The target is the probable molybdenum cofactor guanylyltransferase from Eubacteriales.

Target sequence: MAVDIKNTGIIILAGGKSSRMGKNKAFLALGELTLVEHIIKMGKGAGINEMILVTNEVKNYEFLDVKVVEDYYPGMGPLAGIHSGLIHSKYLNNFVIPCDMPFVTTDIINKLLLDQSDCQVVVPMMDGKYQPLTAIYTRDCIPFIEQLLKENISKVIKLYDLVKTCYVELKDDASFFNINTPNDYLLAKRYIKEDSRDE

Starting nanobody, numbered sequentially along the chain: EVQLVESGGGLVQAGGSLRLSCAASGRTSDINVMGWFRQAPGKERTFVARIIWENNAPYYADSVKGRFTISRDNAKNTVYLQMNSLKPEDTAIYYCAAVAMLPDGSIRIYWGQGTQVTVSS

The two are predicted to dock like this:
Amino acid sequence: MAVDIKNTGIIILAGGKSSRMGKNKAFLALGELTLVEHIIKMGKGAGINEMILVTNEVKNYEFLDVKVVEDYYPGMGPLAGIHSGLIHSKYLNNFVIPCDMPFVTTDIINKLLLDQSDCQVVVPMMDGKYQPLTAIYTRDCIPFIEQLLKENISKVIKLYDLVKTCYVELKDDASFFNINTPNDYLLAKRYIKEDSRDE
Amino acid sequence: EVQLVESGGGLVQAGGSLRLSCAASGRTSDINVMGWFRQAPGKERTFVARIIWENNAPYYADSVKGRFTISRDNAKNTVYLQMNSLKPEDTAIYYCAAVAMLPDGSIRIYWGQGTQVTVSS
């Protein structure tokens, strides 16, 4: 039986040094909303009431209508962000997403929740590649993540060796688009204008 | 670099109005979003309003909706905050902020020095 999306949290990762655009990406405008506001609007539209934004610059994000928290293990990358988000969530199942995916849809969340409710991680596979930062993690992962972080292991996929991980084949489409470069941003702006013309 | 200069602060009686201005200079072509924050004595800096540069779309904190209006002069790189029906709890230093995307793709936040608003009862 699928888990009800209304009993699922969202954990937004608003940090990262791996992209050329760096921090503060969440504040870029796309249409009438900023990147992070698109994700919050999607979650609210789905009836998700538990949204947590993880950042080490809490003061810059306090204005958002979500819970804002920082890492317990600073400098340990996205795994540390997932850890903090899980600790602060009241729900077992949590959808993790980076702030640079403004086109994400509730359809993705529902597909990951479907028929995989006994998994501790549900991760999409697209063209043979994991999408670990656009995936469902359960609170049951917390002690295993803490084990990894205490051992100075920060790669998210190492968690998959320790917990029951389910893989869901998904079609790569615009909903998975990341804004990592200025060209990605220009493409995203073009996409939002073309989509609104036909609809 | 973007430089931000606030003006228009002052002392006003409760129920009164003030208009703040924030003039941007320097590499203003990089500006993506501008907004206002405020910091009351002994409190954390909090959001007031922001405006999206490309299309002037506003967004407001709940505490100021219906009383404050953010706008900009497209011919000048200036953002305004019209503050009506002022209350003593609006007393704060008001800071202008700008989010800029630099040519190399990095995203910087610039802050002004602030302007004092004092609302007396």
């Amino acid at each position: 039986m699928a888990v009800d999306i209304k009993n699922t949290g969202i954990i937004i990762l608003a940090g990262g040094k791996s992209s050329r655009m760096g921090k503060n990406k969440a504040f870029l405008a796309l249409g009438e909303l900023t990147l992070v506001e698109h994700i919050i609007k999607m979650g609210k539209g789905a009836g998700i009431n538990e949204m947590i934004l993880v950042t080490n610059e809490v003061k810059n994000y306090e204005f958002l209508d979500v819970k804002v928290v920082e890492d317990y293990y600073p400098g340990m990358g996205p795994l540390a962000g997932i850890h903090s988000g899980l600790i602060h969530s009241k729900y077992l199942n949590n959808f993790v997403i980076p702030c640079d995916m403004p086109f994400v849809t509730t359809d993705i969340i529902n597909k990951l929740l479907l028929d995989q409710s006994d998994c501790q991680v549900v991760v999409p596979m697209m063209d043979g590649k994991y999408q670990p930062l656009t995936a469902i993690y359960t609170r049951d992962c917390i002690p295993f993540i803490e084990q990894l972080l205490k051992e100075n292991i920060s790669k998210v996929i190492k968690l998959y060796d320790l917990v029951k991980t389910c893989y869901v084949e998904l079609k790569d489409d615009a909903s998975f688009f990341n804004i990592n470069t200025p060209n990605d941003y220009l493409l995203a702006k073009r996409y939002i204008k073309e989509d609104s013309r036909d609809e | 670099e973007v430089q931000l200069v606030e003006s228009g602060g002052g002392l006003v009686q409760a129920g009164g109005s003030l208009r703040l201005s924030c003039a941007a200079s320097g590499r203003t072509s990089d500006i993506n979003v501008m907004g206002w924050f405020r910091q009351a004595p002994g409190k954390e800096r909090t959001f007031v309003a922001r405006i999206i540069w490309e299309n002037n779309a506003p967004y407001y904190a709940d505490s100021v909706k219906g009383r404050f209006t953010i706008s900009r002069d497209n011919a000048k790189n200036t953002v305004y905050l019209q503050m009506n029906s002022l209350k003593p709890e609006d007393t704060a230093i008001y800071y202008c902020a700008a989010v800029a995307m630099l040519p190399d793709g990095s995203i910087r936040i610039y802050w002004g020095q602030g302007t004092q608003v004092t609302v007396s009862s």

Every structure described here, and every gain, loss or lack of change, is computed rather than measured.

## Variant 1: A57D/I107E

In the binder, Ala57 of CDR2 rests against target Glu32. Ile107 of CDR3 contacts target Met21, Asn24, Lys25 and Leu28. With both made acidic, the modelled interaction gets much weaker, and the starting design remains the running best.

Asp57 puts a negative charge beside that of target Glu32. Glu107 forms hydrogen bonds to target Asn24 and the Phe27 backbone, but its surroundings are partly hydrophobic. Repulsion and the cost of burying a charge may both contribute.

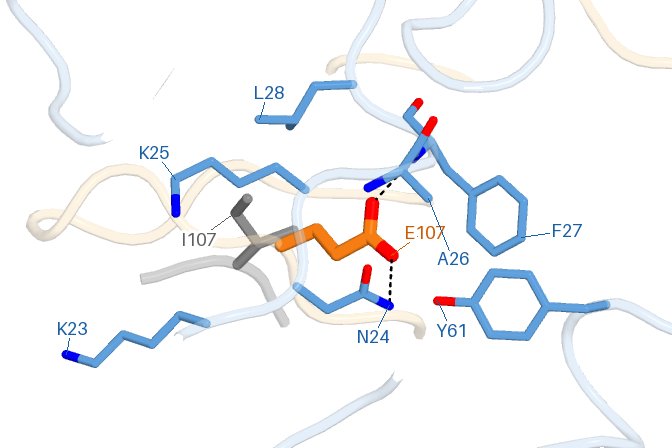
I107E amid target residues Lys23 to Leu28, with the old side chain gray, the new one orange and the target blue. Dashes in these pictures mark polar contacts in a single prediction; only those that persist from model to model count as bonds in the text.

## Variant 2: N32K/N55I/I107L

Asn32 of CDR1 touches target Leu28 and hydrogen-bonds to Tyr185 and the Ala29 backbone. Asn55 of CDR2 bonds to the backbone of target Gly31, while Ile107 lies by target Met21 and Leu28. Predicted binding is essentially unchanged, and the swaps are not kept.

The binder repositions, with Lys32 grazing target Phe27, Ile55 meeting target Ala29 and the Leu107 backbone bonding to target Asn60. New packing on target Phe27, Glu62 and Phe63 may offset the lost bonds.

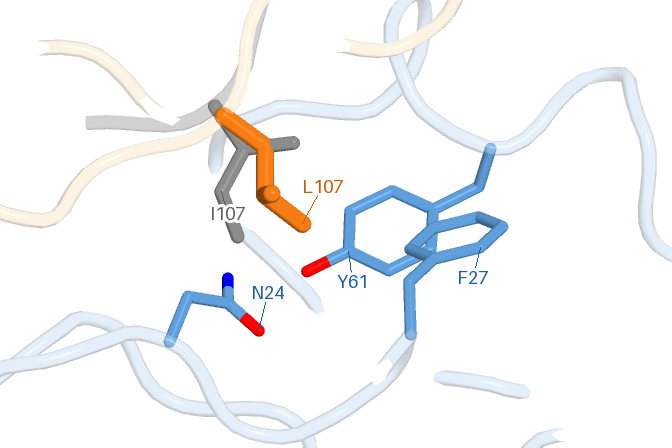
I107L near target Asn24, Phe27 and Tyr61, with the old binder overlaid on the new pose.

## Variant 3: V33L/M34T/N56D

Val33 of CDR1 contacts target Ala29, whereas binder Met34 and Asn56 have no consistent partner. Together, the swaps are predicted to destabilize the complex.

In an altered pose, Leu33 meets target Phe63, Thr34 only brushes it, and Asp56 stays unengaged. Binder Arg45 gains a salt bridge to target Glu62, but Asn32 loses its hold on target Leu28, Ala29 and Tyr185, apparently a poor exchange.

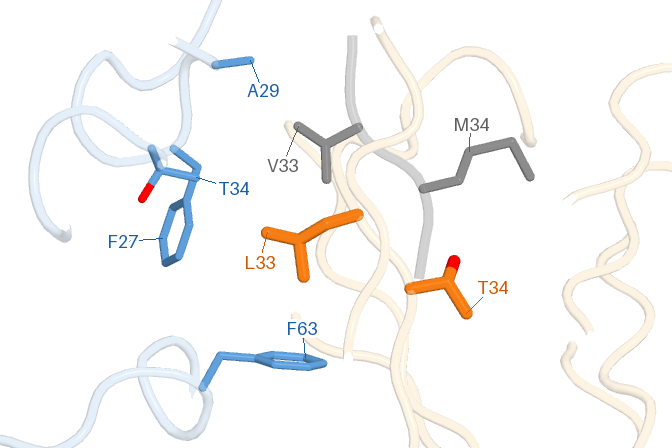
V33L/M34T with target Phe27, Ala29, Thr34 and Phe63.

## Variant 4: V33L

Here Val33, the neighbor of target Ala29, is lengthened on its own. Predicted binding is reduced.

Leu33 reaches target Phe27 and Phe63, and the binder again moves, gaining the Arg45 salt bridge and giving up the Asn32 contacts. This swap is therefore enough to move the pose, and in this background the new packing seems not to repay the loss.

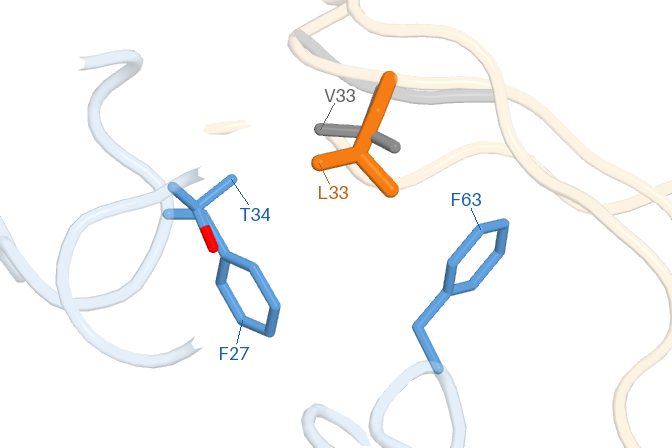
V33L beside target Phe27, Thr34 and Phe63, with the old binder overlaid on the new pose.

## Variant 5: V99W

Val99 of CDR3 sits against target Phe27. With tryptophan in its place, the modelled interaction gets weaker.

Trp99 touches both target Phe27 and Phe63, but binder Ile107 parts from target Lys25 and Ile109 from target Phe27. The bulky ring probably crowds its neighbors out of their own packing.

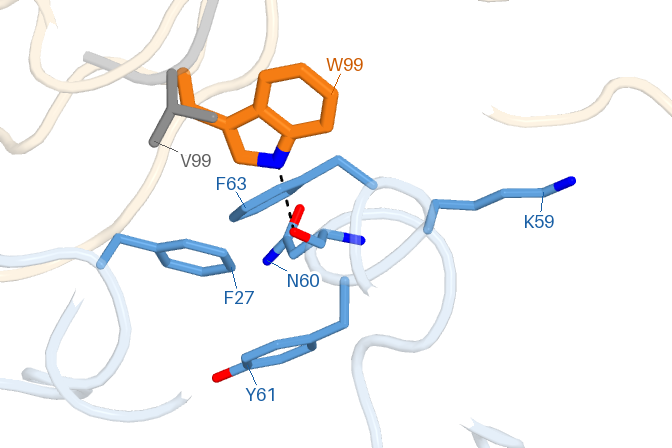
V99W near target Phe27, Asn60 and Phe63, with the old binder overlaid on the new pose.

## Variant 6: R50V/V99R/I109Y

Arg50 of CDR2 forms a salt bridge with target Glu37 and a hydrogen bond to the Glu32 backbone. In CDR3, Val99 touches target Phe27, and Ile109 touches target Asn24 and Phe27. Predicted binding is sharply reduced.

No reliable arrangement of the complex emerges, so the new contacts are unknown. Removing the salt bridge and putting a charge against an aromatic patch are both plausible causes, though the swaps cannot be separated.

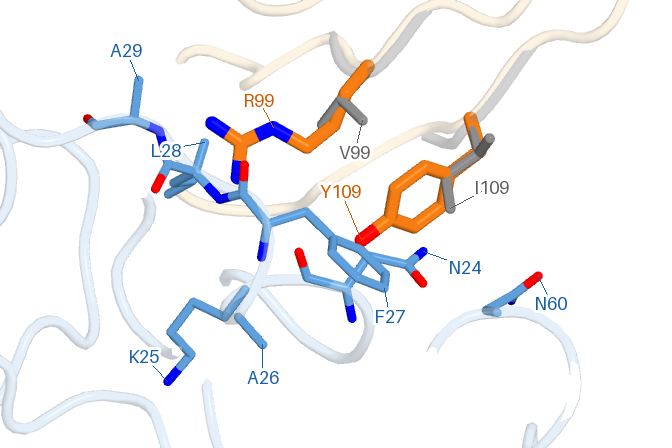
I109Y and V99R near target Asn24, Phe27 and Asn60, with the variant placed on the earlier pose.

## Variant 7: I107V

Ile107 nestles among target Met21, Asn24, Lys25 and Leu28, with its backbone bonded to Asn24. Trimming it to valine is predicted to stabilize the complex, and this variant becomes the running best.

Val107 keeps most of these contacts, but exchanges packing on target Met21 for a backbone-to-backbone hydrogen bond with it. The shorter side chain may let the main chains approach more closely.

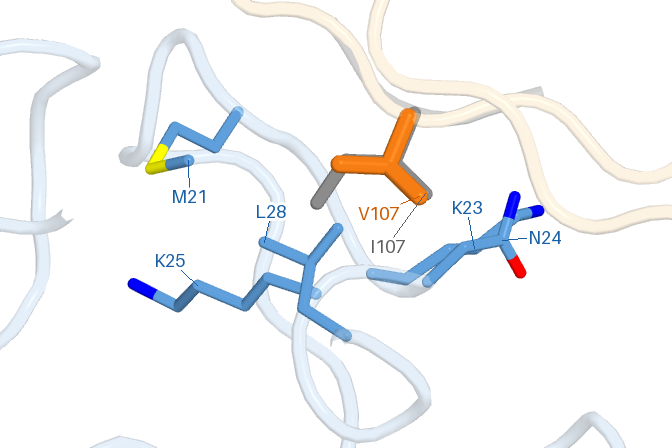
I107V among target Met21, Asn24, Lys25 and Leu28.

## Variant 8: S106R

Ser106 of CDR3 makes only glancing contact with target Arg20 and Met21. When it becomes arginine, predicted binding is reduced relative to the Val107 design.

Arg106 lies against target Glu57, and the pose changes. Binder Val33 gains target Phe27 and Phe63, and Arg45 pairs with target Glu62. As with V33L alone, such gains seem too small to cover the loss of the Asn32 hydrogen bonds.

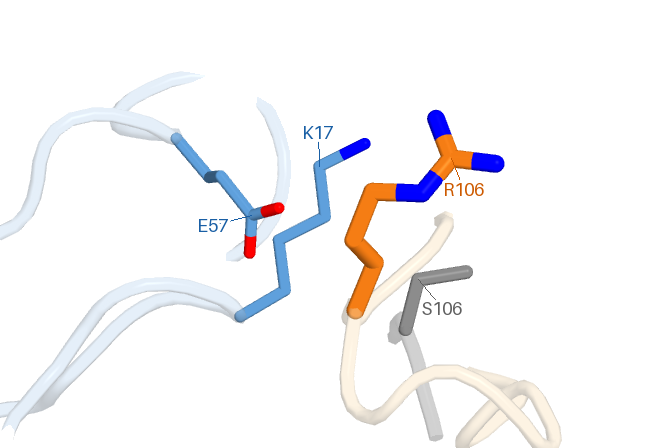
S106R with target Lys17 and Glu57, with the old binder overlaid on the new pose.

## Variant 9: G105Y/I109Q

Gly105 of CDR3 skims target Arg20, Met21 and Pro182, while Ile109 leans on target Asn24 and Phe27. The pair of swaps is predicted to destabilize the complex.

Tyr105 settles on target Pro182. Gln109 hydrogen-bonds to target Asn24 but leaves Phe27, and binder Val107 loses target Lys25. The lost nonpolar packing may outweigh the additions, although either swap could be responsible.

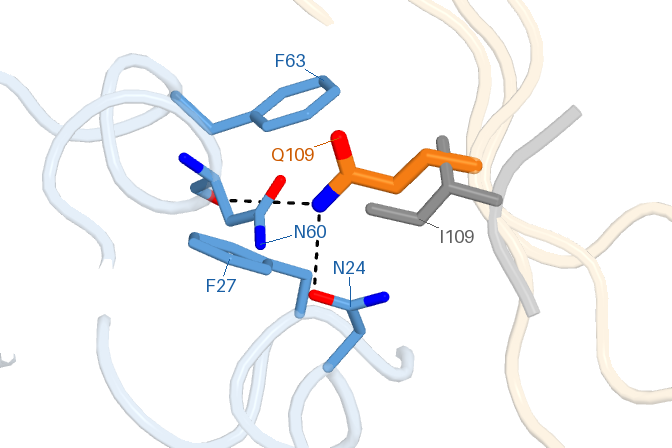
I109Q with target Asn24, Phe27, Asn60 and Phe63.

## Variant 10: R50L/A57K

Binder Arg50 links target Glu37 and the Glu32 backbone, and Ala57 touches that same Glu32. The modelled interaction gets far weaker after these swaps.

The variant has no dependable pose. Lysine near a glutamate might look attractive, but a positive charge at position 57 apparently cannot stand in for the one at position 50.

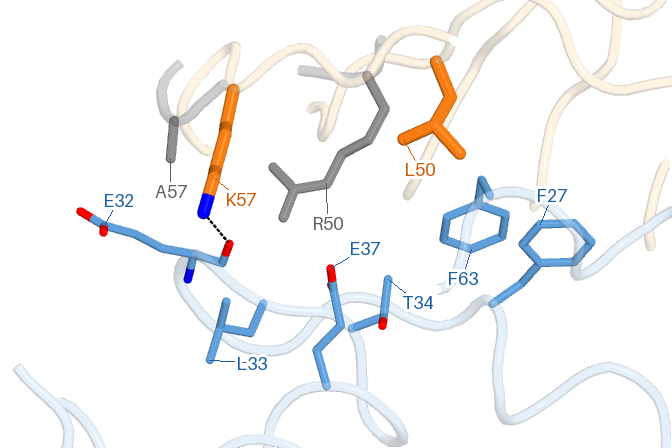
R50L/A57K with target Glu32, Leu33, Thr34 and Glu37.

## Variant 11: V33L/M34A/I109Q

Binder Val33 touches target Ala29, Met34 has no lasting contact, and Ile109 touches target Asn24 and Phe27. Predicted binding is improved, and all three swaps join Val107 in the running best.

The binder shifts, setting Leu33 on target Phe27 and Phe63 and pairing Arg45 with target Glu62. Asn32 trades its earlier contacts for target Phe27, and Ala34 just grazes target Phe63. Gln109 now lies along target Asn60 and Phe63, bonding through its backbone to Asn60 and through its side chain to the Glu62 backbone.

V33L and I109Q each appeared earlier in variants with reduced predicted binding. Plausibly, leucine favors the shifted pose and glutamine supplies bonds that make it worthwhile, though Ala34 and the Val107 background may also matter.

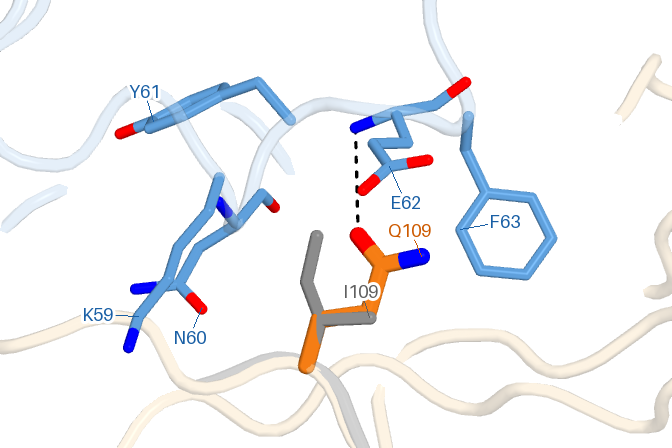
I109Q along target Lys59 to Phe63, with the old binder overlaid on the new pose.

## Variant 12: N32L/L33I

Binder Asn32 now rests on target Phe27, and Leu33 spans target Phe27 and Phe63. With these swaps the modelled interaction gets stronger, and both are carried forward.

Leu32 and Ile33 keep the same partners, while binder Glu54 loses a hydrogen bond to target Tyr185 and Met101 leaves target Asn24. The contacts alone do not explain the gain. Leucine may simply suit an aromatic neighbor better than an asparagine that has lost its hydrogen bonds to the target.

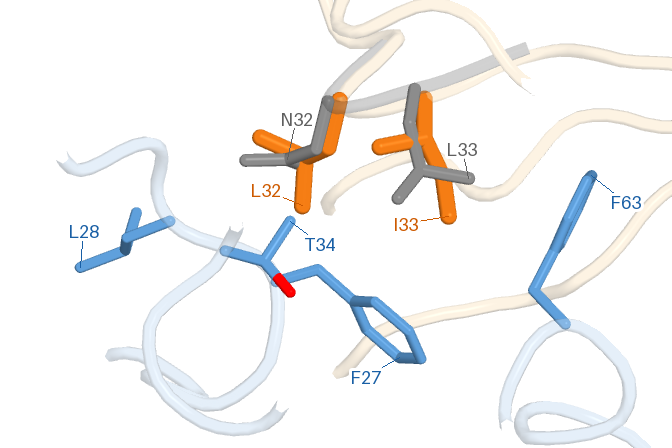
N32L/L33I with target Phe27, Leu28, Thr34 and Phe63.

## Variant 13: A34M/M101Q/Q109M

Binder Ala34 brushes target Phe63, Met101 of CDR3 touches target Lys23, and Gln109 bonds to target Asn60 and Glu62. This combination is predicted to destabilize the complex.

Met34 still only brushes target Phe63, and Gln101 adds hydrogen bonds to the backbone of target Gly22 and Asn24. However, Met109 cannot make glutamine's bond to target Glu62, and binder Gly105 loses its backbone bond to target Asn24. These losses may outweigh the gains.

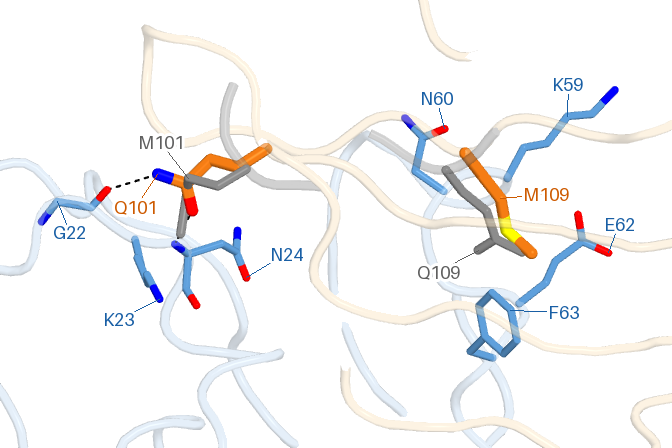
Q109M and M101Q with target Gly22, Lys23, Asn24, Asn60, Glu62 and Phe63.

## Variant 14: I33L/A57S/V107I

Binder Ile33 contacts target Phe27 and Phe63, Ala57 contacts target Glu32, and Val107 contacts target Asn24, Phe27 and Asn60. Predicted binding is about the same, so the running best stands.

Leu33 and Ser57 retain their predecessors' partners, and Ile107 adds packing against target Asn60 and Tyr61. This pose seems to tolerate conservative swaps, although opposing effects could be cancelling.

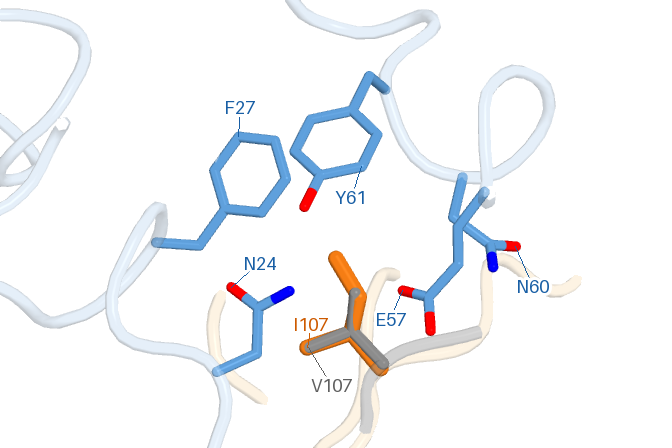
V107I among target Asn24, Phe27, Asn60 and Tyr61.

## Variant 15: R50D

Binder Arg50 holds target Glu37 and the Glu32 backbone, and in this pose also lies against target Phe63. Reversing its charge is predicted to destabilize the complex severely.

No trustworthy pose remains. Aspartate would be expected to break the salt bridge and repel target Glu37. This lone swap supports the inference that losing Arg50 also hurt variants 6 and 10.

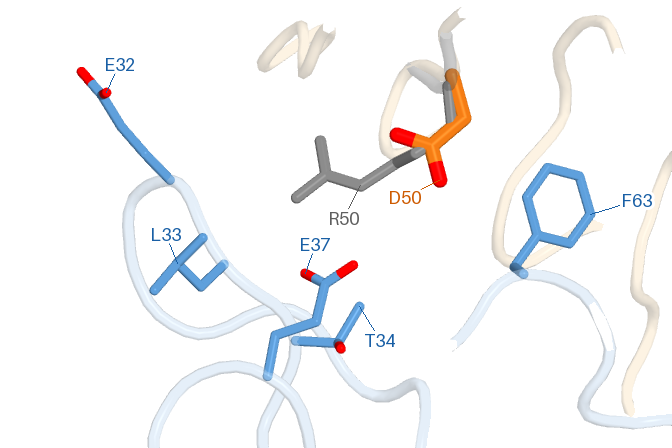
R50D near target Glu32, Glu37 and Phe63, with the variant placed on the earlier pose.

## The final design

The overall best is variant 12, which carries N32L/V33I/M34A/I107V/I109Q. Its predicted binding is greatly improved over the start.

Final sequence: EVQLVESGGGLVQAGGSLRLSCAASGRTSDILIAGWFRQAPGKERTFVARIIWENNAPYYADSVKGRFTISRDNAKNTVYLQMNSLKPEDTAIYYCAAVAMLPDGSVRQYWGQGTQVTVSS

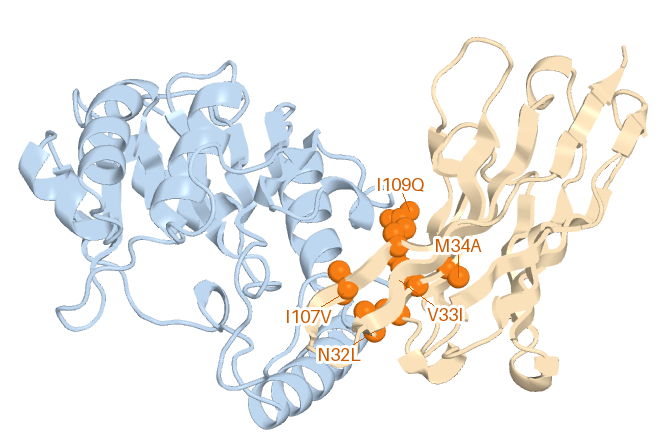
The final complex, with the target pale blue, the binder pale orange and the side chains that differ from the start as orange spheres.

## What the target wants

Above all, the predictions favor arginine at binder position 50, paired with target Glu37. They also favor hydrophobic cover for target Phe27 and Phe63, supplied by medium-sized aliphatic side chains at binder positions 32, 33, 99 and 107, along with framework Phe37 and Phe47.

Polar contacts border this patch. Glutamine at binder position 109 reaches the backbone of target Glu62 in the shifted pose, and is favored in combination with the swaps at 33 and 34. Binder Arg45 and Glu54 form salt bridges with target Glu62 and Lys189, respectively, though neither position is tested by a swap.

The predictions disfavor replacing Arg50, placing tryptophan at 99 or arginine at 106, and making 57 and 107 acidic together. Swaps that move the binder are best judged in combination, because a side chain that reduces predicted binding alone can belong to a set that improves it.